Shaping a nanobody against a bacterial DUF1905 protein

A tryptophan, flanked by other aromatic rings and a proline-rich loop, marks the binding site on this bacterial DUF1905 domain-containing protein. All structures and binding outcomes here are computed, not measured.

Target sequence: MEGITVTVPLWRWQPATAPGAWYFVAIEGDAADRVRLAAISGQWLDGLRGFGSARVEARIGDSSWTTSVFPHRESGGWLLPVKAAIRKAEGLGEGDAVTVTVSL

Starting nanobody: QWQLVESGGGLVQAGGSLRLSCTASGFIFIEYAMGWYRQTAGNEREWVAFIIFDGSTNYADSVKGRFTISRDNAKNTVYLQMNSLKPEDTAVYYCAAEAVGPDRSFHWGQGTPVTVSS

In silico complex, binder last:
């Protein structure tokens, strides 16, 4: 399957009562629908109501890795965690526009 | 109605091990980060460990190398494996769930007491 590409800001999430931060890109709108349809076709869904996480190959710049996207119903889409090794390799910080491609 | 139910606490000798469990219901577990906290009398709750839905973890320095947090998304359950226990680990241990994102939904369990004797 061809990849689904978005350009979206990298956003930072901090737990309310614990130290640390995690970084995500949100895949929303038509791109999120395409991920959902591809995941249904690929039979890679885990979790409740037929839609849990979906296994993807992610690419940002020169970095490619296998990971999962997670449903995020408040945004209407999917969250892709962007771990520190990827952020360091690609020079990414909070608020940076990130072009990410996910393939199912 | 959401619920977090902890279990596995008890009395254990120093150097021993316990495994705490926390079973969640009433919310979509995979959308939540899960954590363990502990509290001694007269003190604020202290963060112990945290795990987000992709399995990545973080630990308080006082427990690194001794405690392991894990989650089983199929069972809506988070665990805390506590090894090499010290009397200083004596506390009431609380499970917590926090929605990732702007909503900031946050749920506490009722707590499970752990006593480590010397």
């Amino acid at each position: 399957m061809e990849g689904i590409t978005v350009t979206v800001p990298l956003w930072r999430w901090q737990p309310a009562t614990a130290p640390g931060a995690w970084y995500f890109v949100a895949i929303e709108g038509d791109a999120a629908d395409r991920v959902r349809l591809a995941a249904i076709s690929g039979q890679w869904l885990d979790g409740l109501r037929g839609f849990g996480s979906a296994r993807v190959e992610a690419r940002i710049g020169d970095s490619s890795w296998t990971t999962s996207v997670f449903p995020h119903r408040e945004s209407g889409g999917w969250l892709l965690p962007v771990k520190a090794a990827i952020r360091k390799a690609e020079g990414l910080g909070e608020g940076d526009a990130v072009t990410v491609t996910v393939s199912l | 109605q959401w619920q977090l139910v902890e279990s596995g606490g008890g009395l254990v000798q120093a150097g021993g091990s316990l495994r705490l469990s926390c079973t969640a219901s009433g919310f979509i577990f995979i959308e939540y980060a899960m954590g363990w906290y502990r509290q001694t009398a007269g003190n604020e709750r202290e963060w112990v460990a945290f795990i987000i839905f992709d399995g990545s973890t973080n630990y308080a320095d006082s427990v690194k190398g001794r405690f392991t947090i894990s989650r089983d998304n199929a069972k809506n359950t988070v665990y805390l494996q506590m090894n090499s226990l010290k009397p200083e680990d004596t506390a009431v241990y609380y499970c917590a769930a926090e929605a990732v994102g702007p909503d900031r939904s946050f749920h506490w369990g009722q707590g499970t007491p752990v006593t480590v004797s010397s």

Numbering runs sequentially along each chain, not by an antibody scheme. That tryptophan is the target's Trp13, and the site also includes Trp22, Phe24 and Phe70. The nanobody meets it with its three binding loops, CDR1 to CDR3, and some framework. Each mutant is made from and compared with the baseline, the best design so far. Replacements are always in the binder.

Q: In CDR2, Phe50 rests against the target's Trp13, Pro15, Ala18 and Trp22, and Ile52 against its Trp22 and Phe24. What is the predicted effect on binding of Phe50 to Lys with Ile52 to Leu?

A: Decline, and a large one. No reliable pose emerges. Burying a charge among rings is a likely cause, though the leucine may contribute.

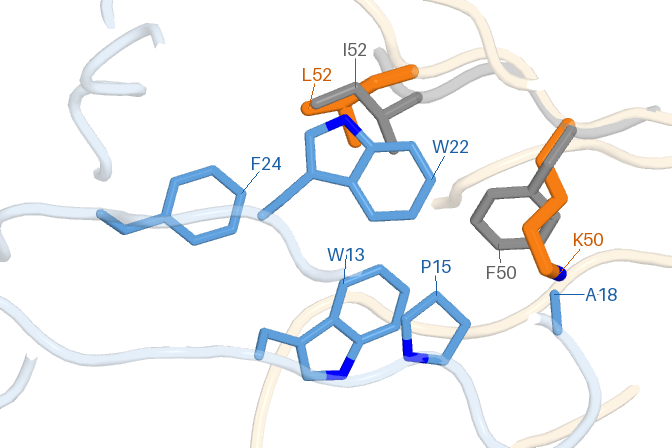
Phe50 to Lys and Ile52 to Leu, with old side chains gray, new ones orange, and target residues, including Trp13, Trp22 and Phe24, blue. Here and below, any dashes link polar atoms that lie close in one sampled model; some don't hold up in repeat predictions, and the text doesn't count them.

Q: CDR2's Phe53 contacts the target's Phe24 and Phe70, while CDR3's Pro102 grazes its Glu74. With Phe53 to Leu and Pro102 to Leu, would you expect a stronger or weaker binder?

A: Weaker, by prediction. The mutant cannot be placed with confidence, so contacts cannot show which replacement is responsible.

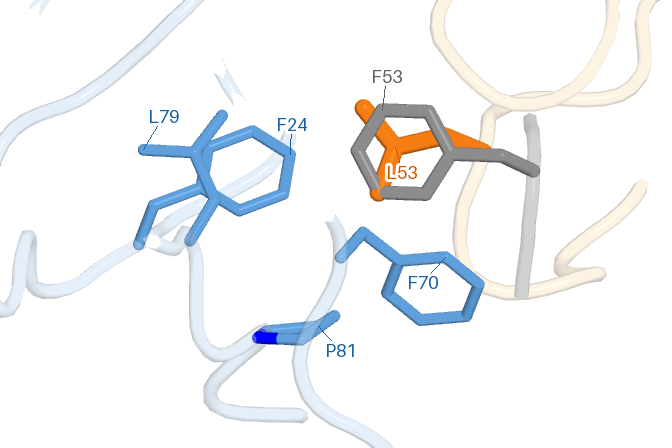
Phe53 to Leu, laid onto the baseline pose near target Phe24 and Phe70.

Q: In CDR3, Glu98 lies against the target's Trp13, Pro15 and Ala16, hydrogen-bonding to the Ala16 backbone, and Arg104 bonds to the backbone of target Gln14. Does Glu98 to Asp with Arg104 to Thr give a stronger predicted binder?

A: No, it is predicted to be far weaker, with no dependable pose. Both side chains shorten, perhaps leaving their polar groups poorly placed against the target's loop.

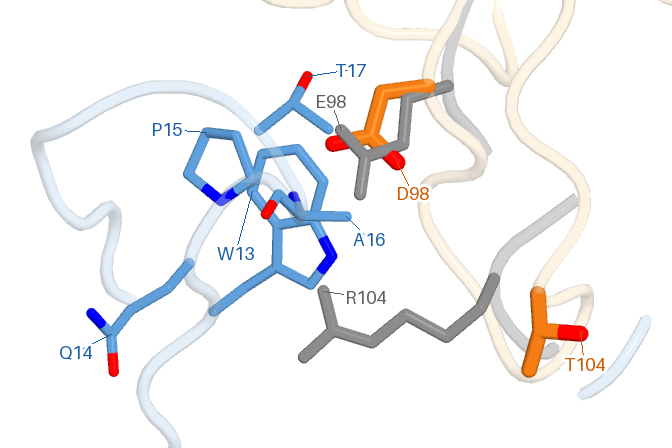
Glu98 to Asp and Arg104 to Thr, laid onto the baseline pose beside target Trp13 through Thr17.

Q: The binder's Phe53 sits against target Phe24 and Phe70. Is Phe53 to Met expected to favour binding or disfavour it?

A: It favours predicted binding greatly, and this mutant becomes the baseline. Methionine touches the same two rings. Its flexible, sulfur-bearing chain may fit them more comfortably than a rigid phenyl group.

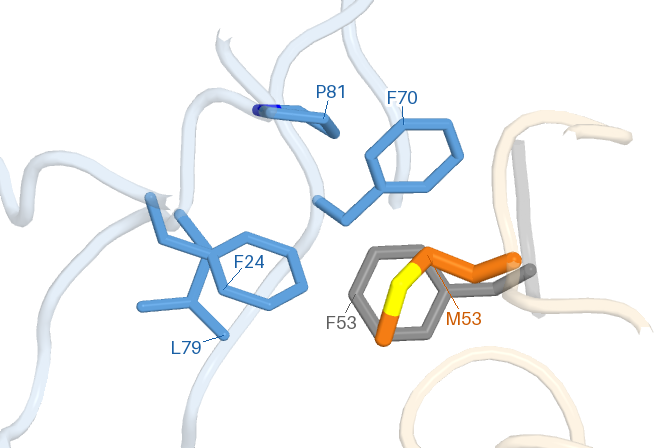
Phe53 to Met among target Phe24, Phe70, Leu79 and Pro81.

Q: The binder's Met53 now meets target Phe24 and Phe70. Is Met53 to Pro worth synthesizing if the goal is tighter binding?

A: No, it is predicted to bind far worse. Proline keeps Phe70 but loses Phe24, and binder Ile28 leaves target Arg73. Proline probably lacks the reach and may distort CDR2.

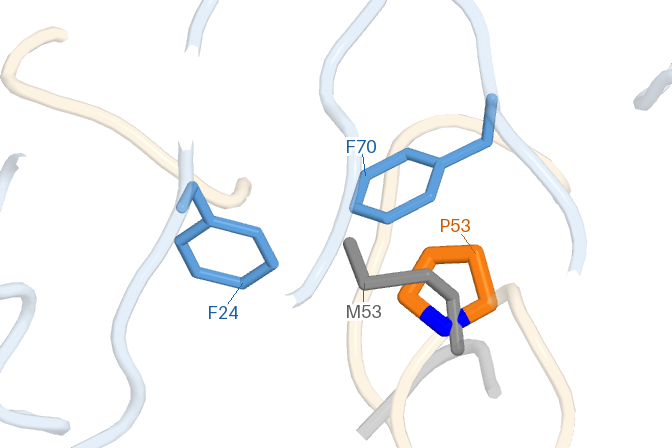
Met53 to Pro beside target Phe24 and Phe70.

Q: CDR1's Ala33 leans on target Trp13, which CDR3's Ala99 only brushes. How about Ala33 to Ile with Ala99 to Gly: worth it?

A: Probably not; binding is predicted to fall steeply, and the pose is uncertain. Isoleucine may crowd Trp13, glycine may loosen CDR3, or both.

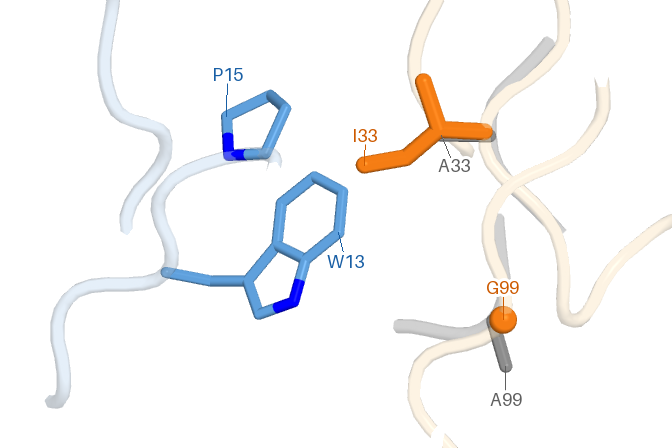
Ala33 to Ile and Ala99 to Gly, laid onto the baseline pose by target Trp13 and Pro15.

Q: The binder's Ala33 touches target Trp13, and CDR2's Asp54 touches target Phe70 and Pro81. What verdict describes predicted binding after Ala33 to Ser with Asp54 to Met?

A: Decline. The drop is large and leaves no trustworthy pose. A hydroxyl beside Trp13 or a longer, uncharged chain at 54 could be responsible.

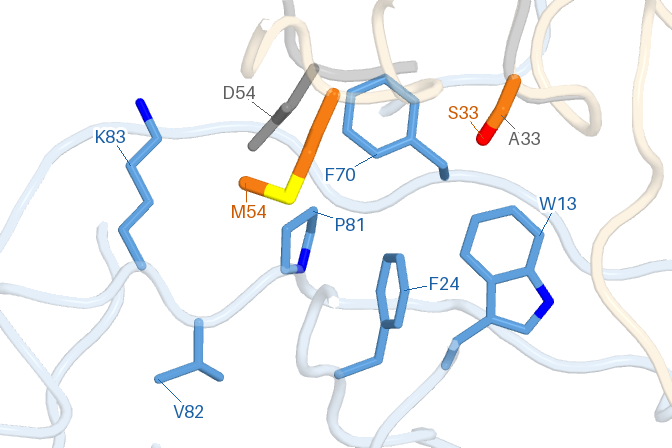
Ala33 to Ser and Asp54 to Met, laid onto the baseline pose near target Trp13, Phe70 and Pro81.

Q: CDR1's Ile28 lies against target Arg73. Would you expect Ile28 to Glu to bind more strongly or more weakly?

A: Neither; predicted binding is comparable, and the baseline stays. Glutamate keeps the contact and adds a salt bridge to Arg73. Binder Glu31 and Asn73 pick up target His72 and Phe51 respectively, while binder Ile30 loses target Ser53. The bridge may only repay the cost of stripping water from its charges.

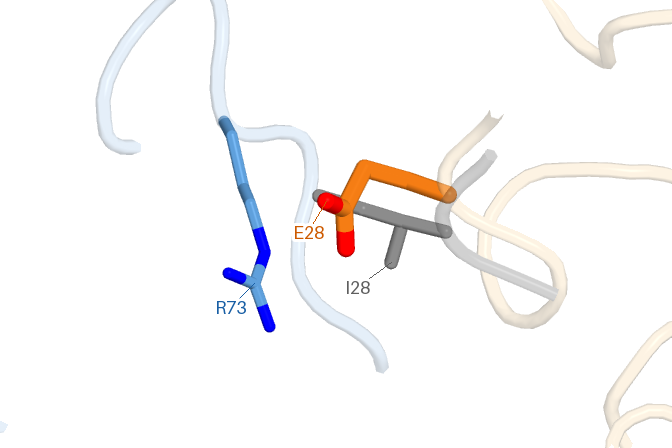
Ile28 to Glu beside target Arg73.

Q: CDR2's Ser56 skims target Trp22 and Lys83, and CDR3's Pro102 skims target His72 and Glu74. Does Ser56 to Asp with Pro102 to Arg make a stronger predicted binder?

A: Yes, stronger by prediction, and both join the baseline. Asp56 presses against Trp22 and hydrogen-bonds to it, while Arg102 bonds through its backbone to Glu74. The binder's Asp103 no longer sits close to Glu74's like charge. New bonds and less repulsion could both help, so neither replacement takes sole credit.

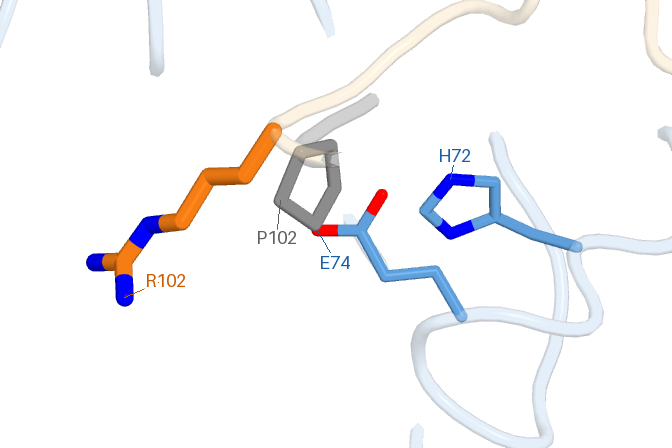
Pro102 to Arg near target His72 and Glu74.

Q: The binder's Asp56 touches and hydrogen-bonds to target Trp22. Should Asp56 to Tyr favour predicted binding or disfavour it?

A: It is predicted to disfavour binding heavily. The pose shifts, with tyrosine contacting and bonding to target His72 instead, and binder Ile30 loses target Gly52, Ser53 and Pro71. The ring is probably too bulky for the space beside Trp22.

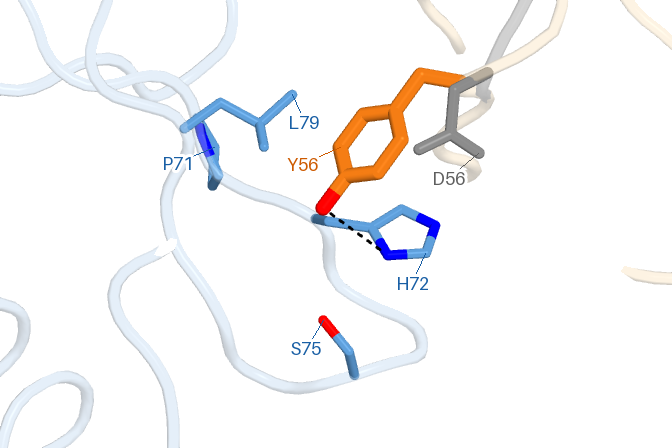
Asp56 to Tyr near target Pro71 and His72, with the old binder laid onto the new pose.

Q: CDR1's Ile30 covers target Gly52, Ser53 and Pro71, and CDR2's Met53 meets target Phe24 and Phe70. Is Ile30 to Arg with Met53 to Phe worth making for tighter binding?

A: No, much weaker binding is expected. Arg30 keeps Gly52 and forms a salt bridge with target Asp46, while Phe53 touches both rings plus target Leu79. Binder Asp54 also pairs with target Lys83, but binder Asn58, Val100 and Gly101 lose their respective links to target Trp22, Leu79 and Trp13. Undoing the helpful methionine probably explains part of the loss.

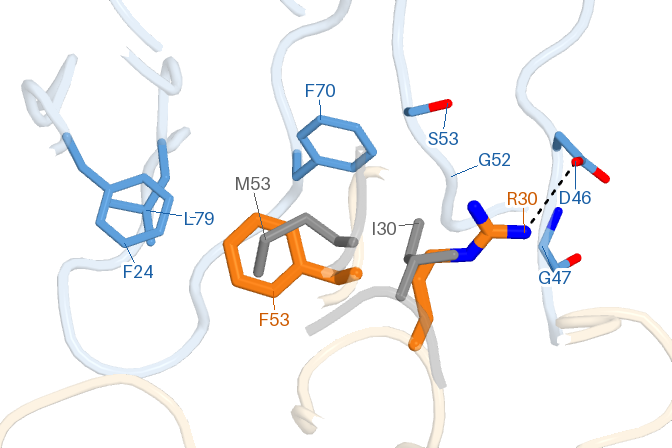
Ile30 to Arg and Met53 to Phe with target Phe24, Asp46, Gly52 and Phe70.

Q: The binder's Asp56 hydrogen-bonds to target Trp22, and the backbone of CDR3's Gly101 to target Trp13. Thinking about Asp56 to Ala with Gly101 to Pro: worth it?

A: Probably not; binding is predicted to fall. Alanine still touches Trp22 and proline meets target His72, but both bonds disappear. Binder Val100 loses target Trp11 and its bond to His72, and binder Arg102 loses its bond to target Glu74. Proline may bend CDR3 out of position, though alanine may share the blame.

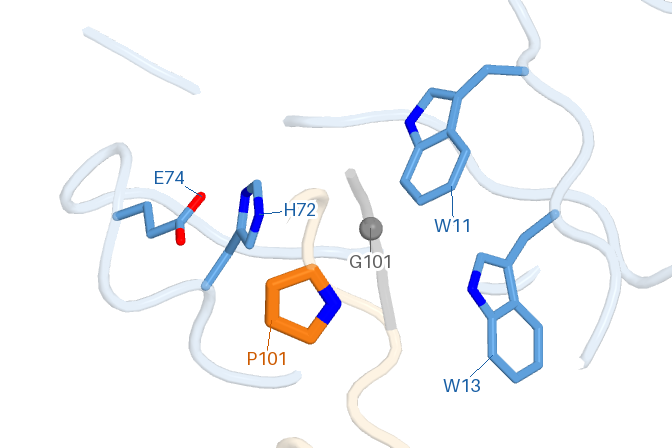
Gly101 to Pro among target Trp11, Trp13, His72 and Glu74.

Q: CDR2's Thr57 scarcely reaches target Trp22. What change in binding is predicted for Thr57 to Ala?

A: None. Alanine is just as marginal a contact, suggesting this side chain matters little. The baseline keeps threonine.

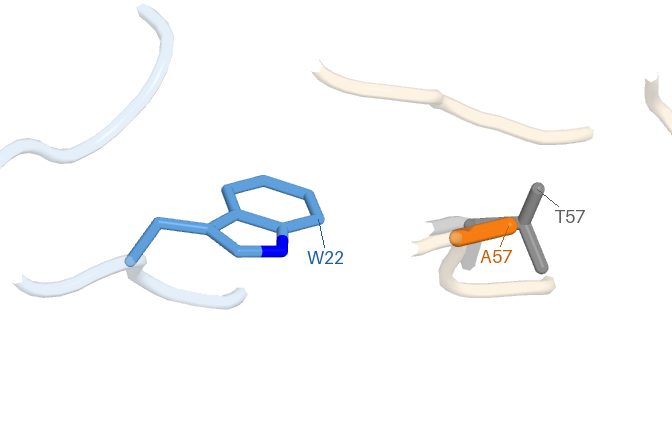
Thr57 to Ala near target Trp22.

Q: CDR2's Asn58 rests on target Trp22. Would you predict a stronger or weaker binder from Asn58 to Arg?

A: Neither; modelled binding is much as before, so asparagine stays. Arginine retains Trp22 and hydrogen-bonds to the backbone of target Ala21. Immobilizing its long chain may cancel that gain.

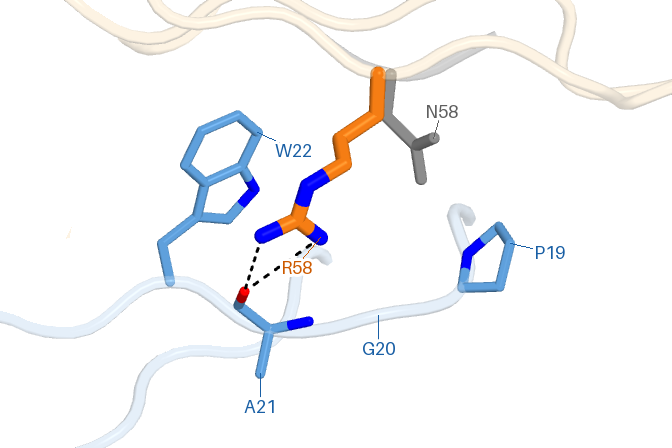
Asn58 to Arg beside target Pro19 through Trp22.

Q: The binder's Glu98 contacts target Trp13, Pro15 and Ala16, bonding to the Ala16 backbone. Is the Glu98 to Leu mutant expected to bind more strongly?

A: No, it is predicted to bind about as well, and is not kept. Leucine holds Trp13 and Pro15 without the bond. Binder Asp54, Asn58 and Arg102 gain contacts, while Tyr37, Phe50 and Asp103 give some up. Packing may matter more here than charge.

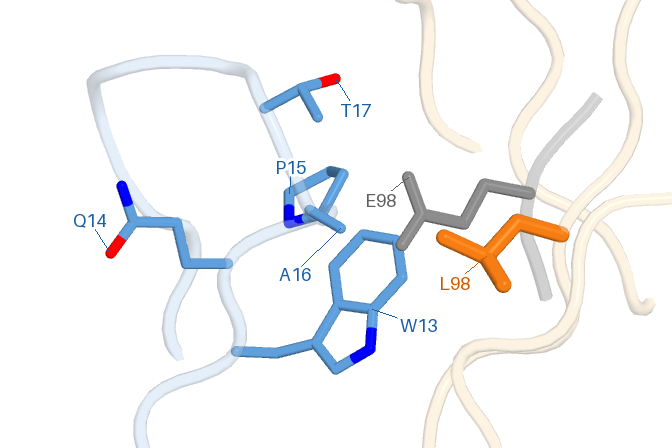
Glu98 to Leu beside target Trp13 through Thr17.

Q: CDR1's Ala33 touches target Trp13, and CDR3's Phe106 touches target Thr17. Is Ala33 to Gly with Phe106 to Tyr expected to favour binding or disfavour it?

A: It favours predicted binding, and both enter the baseline. Neither new residue keeps a consistent hold on the target, although framework Trp108 now reaches Thr17. Glycine may give Trp13 room, but the contacts do not clearly explain the gain.

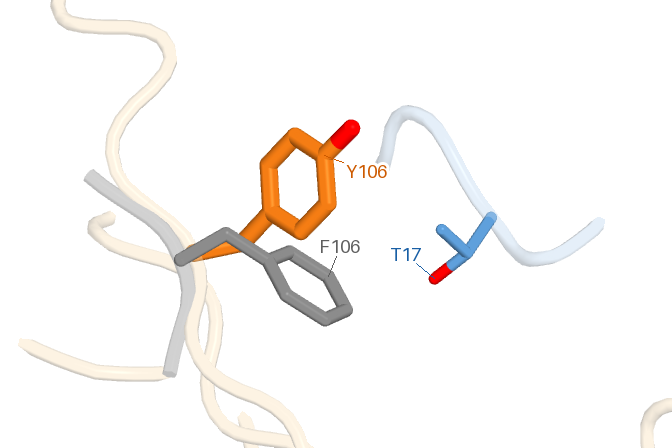
Phe106 to Tyr near target Thr17.

The best design carries Ala33 to Gly, Phe53 to Met, Ser56 to Asp, Pro102 to Arg and Phe106 to Tyr. It is predicted to bind far better than the start, through a confidently modelled interface.

Final sequence: QWQLVESGGGLVQAGGSLRLSCTASGFIFIEYGMGWYRQTAGNEREWVAFIIMDGDTNYADSVKGRFTISRDNAKNTVYLQMNSLKPEDTAVYYCAAEAVGRDRSYHWGQGTPVTVSS

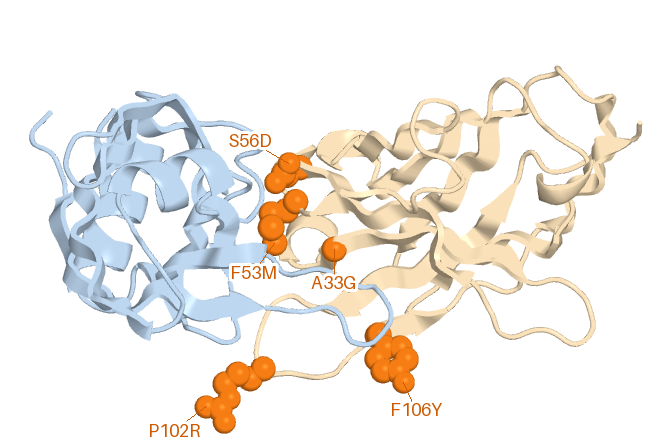
The whole final complex, with the target pale blue, the binder pale orange and side chains that differ from the start as orange spheres.

The predictions favour a binder that covers the target's aromatic patch with snug hydrophobic side chains: Phe50, Ile52, Met53 and Val100. Flexible methionine against target Phe24 and Phe70 is the only gain traced to a single replacement. They also favour a CDR3 whose backbone, from Val100 through Gly101 to Asp103, can hydrogen-bond to target His72, Trp13 and Glu74. Paired replacements support aspartate at binder position 56 with arginine at 102, and glycine at 33 with tyrosine at 106. Position 98 accepts glutamate or leucine against target Trp13 and Pro15, while extra polar bonds from 28 or 58 bring no predicted gain.

The predictions argue against proline at binder position 53 and tyrosine at 56. Less certainly, because other replacements came with them, they also argue against a charge at 50, anything larger than alanine at 33, and proline at 101.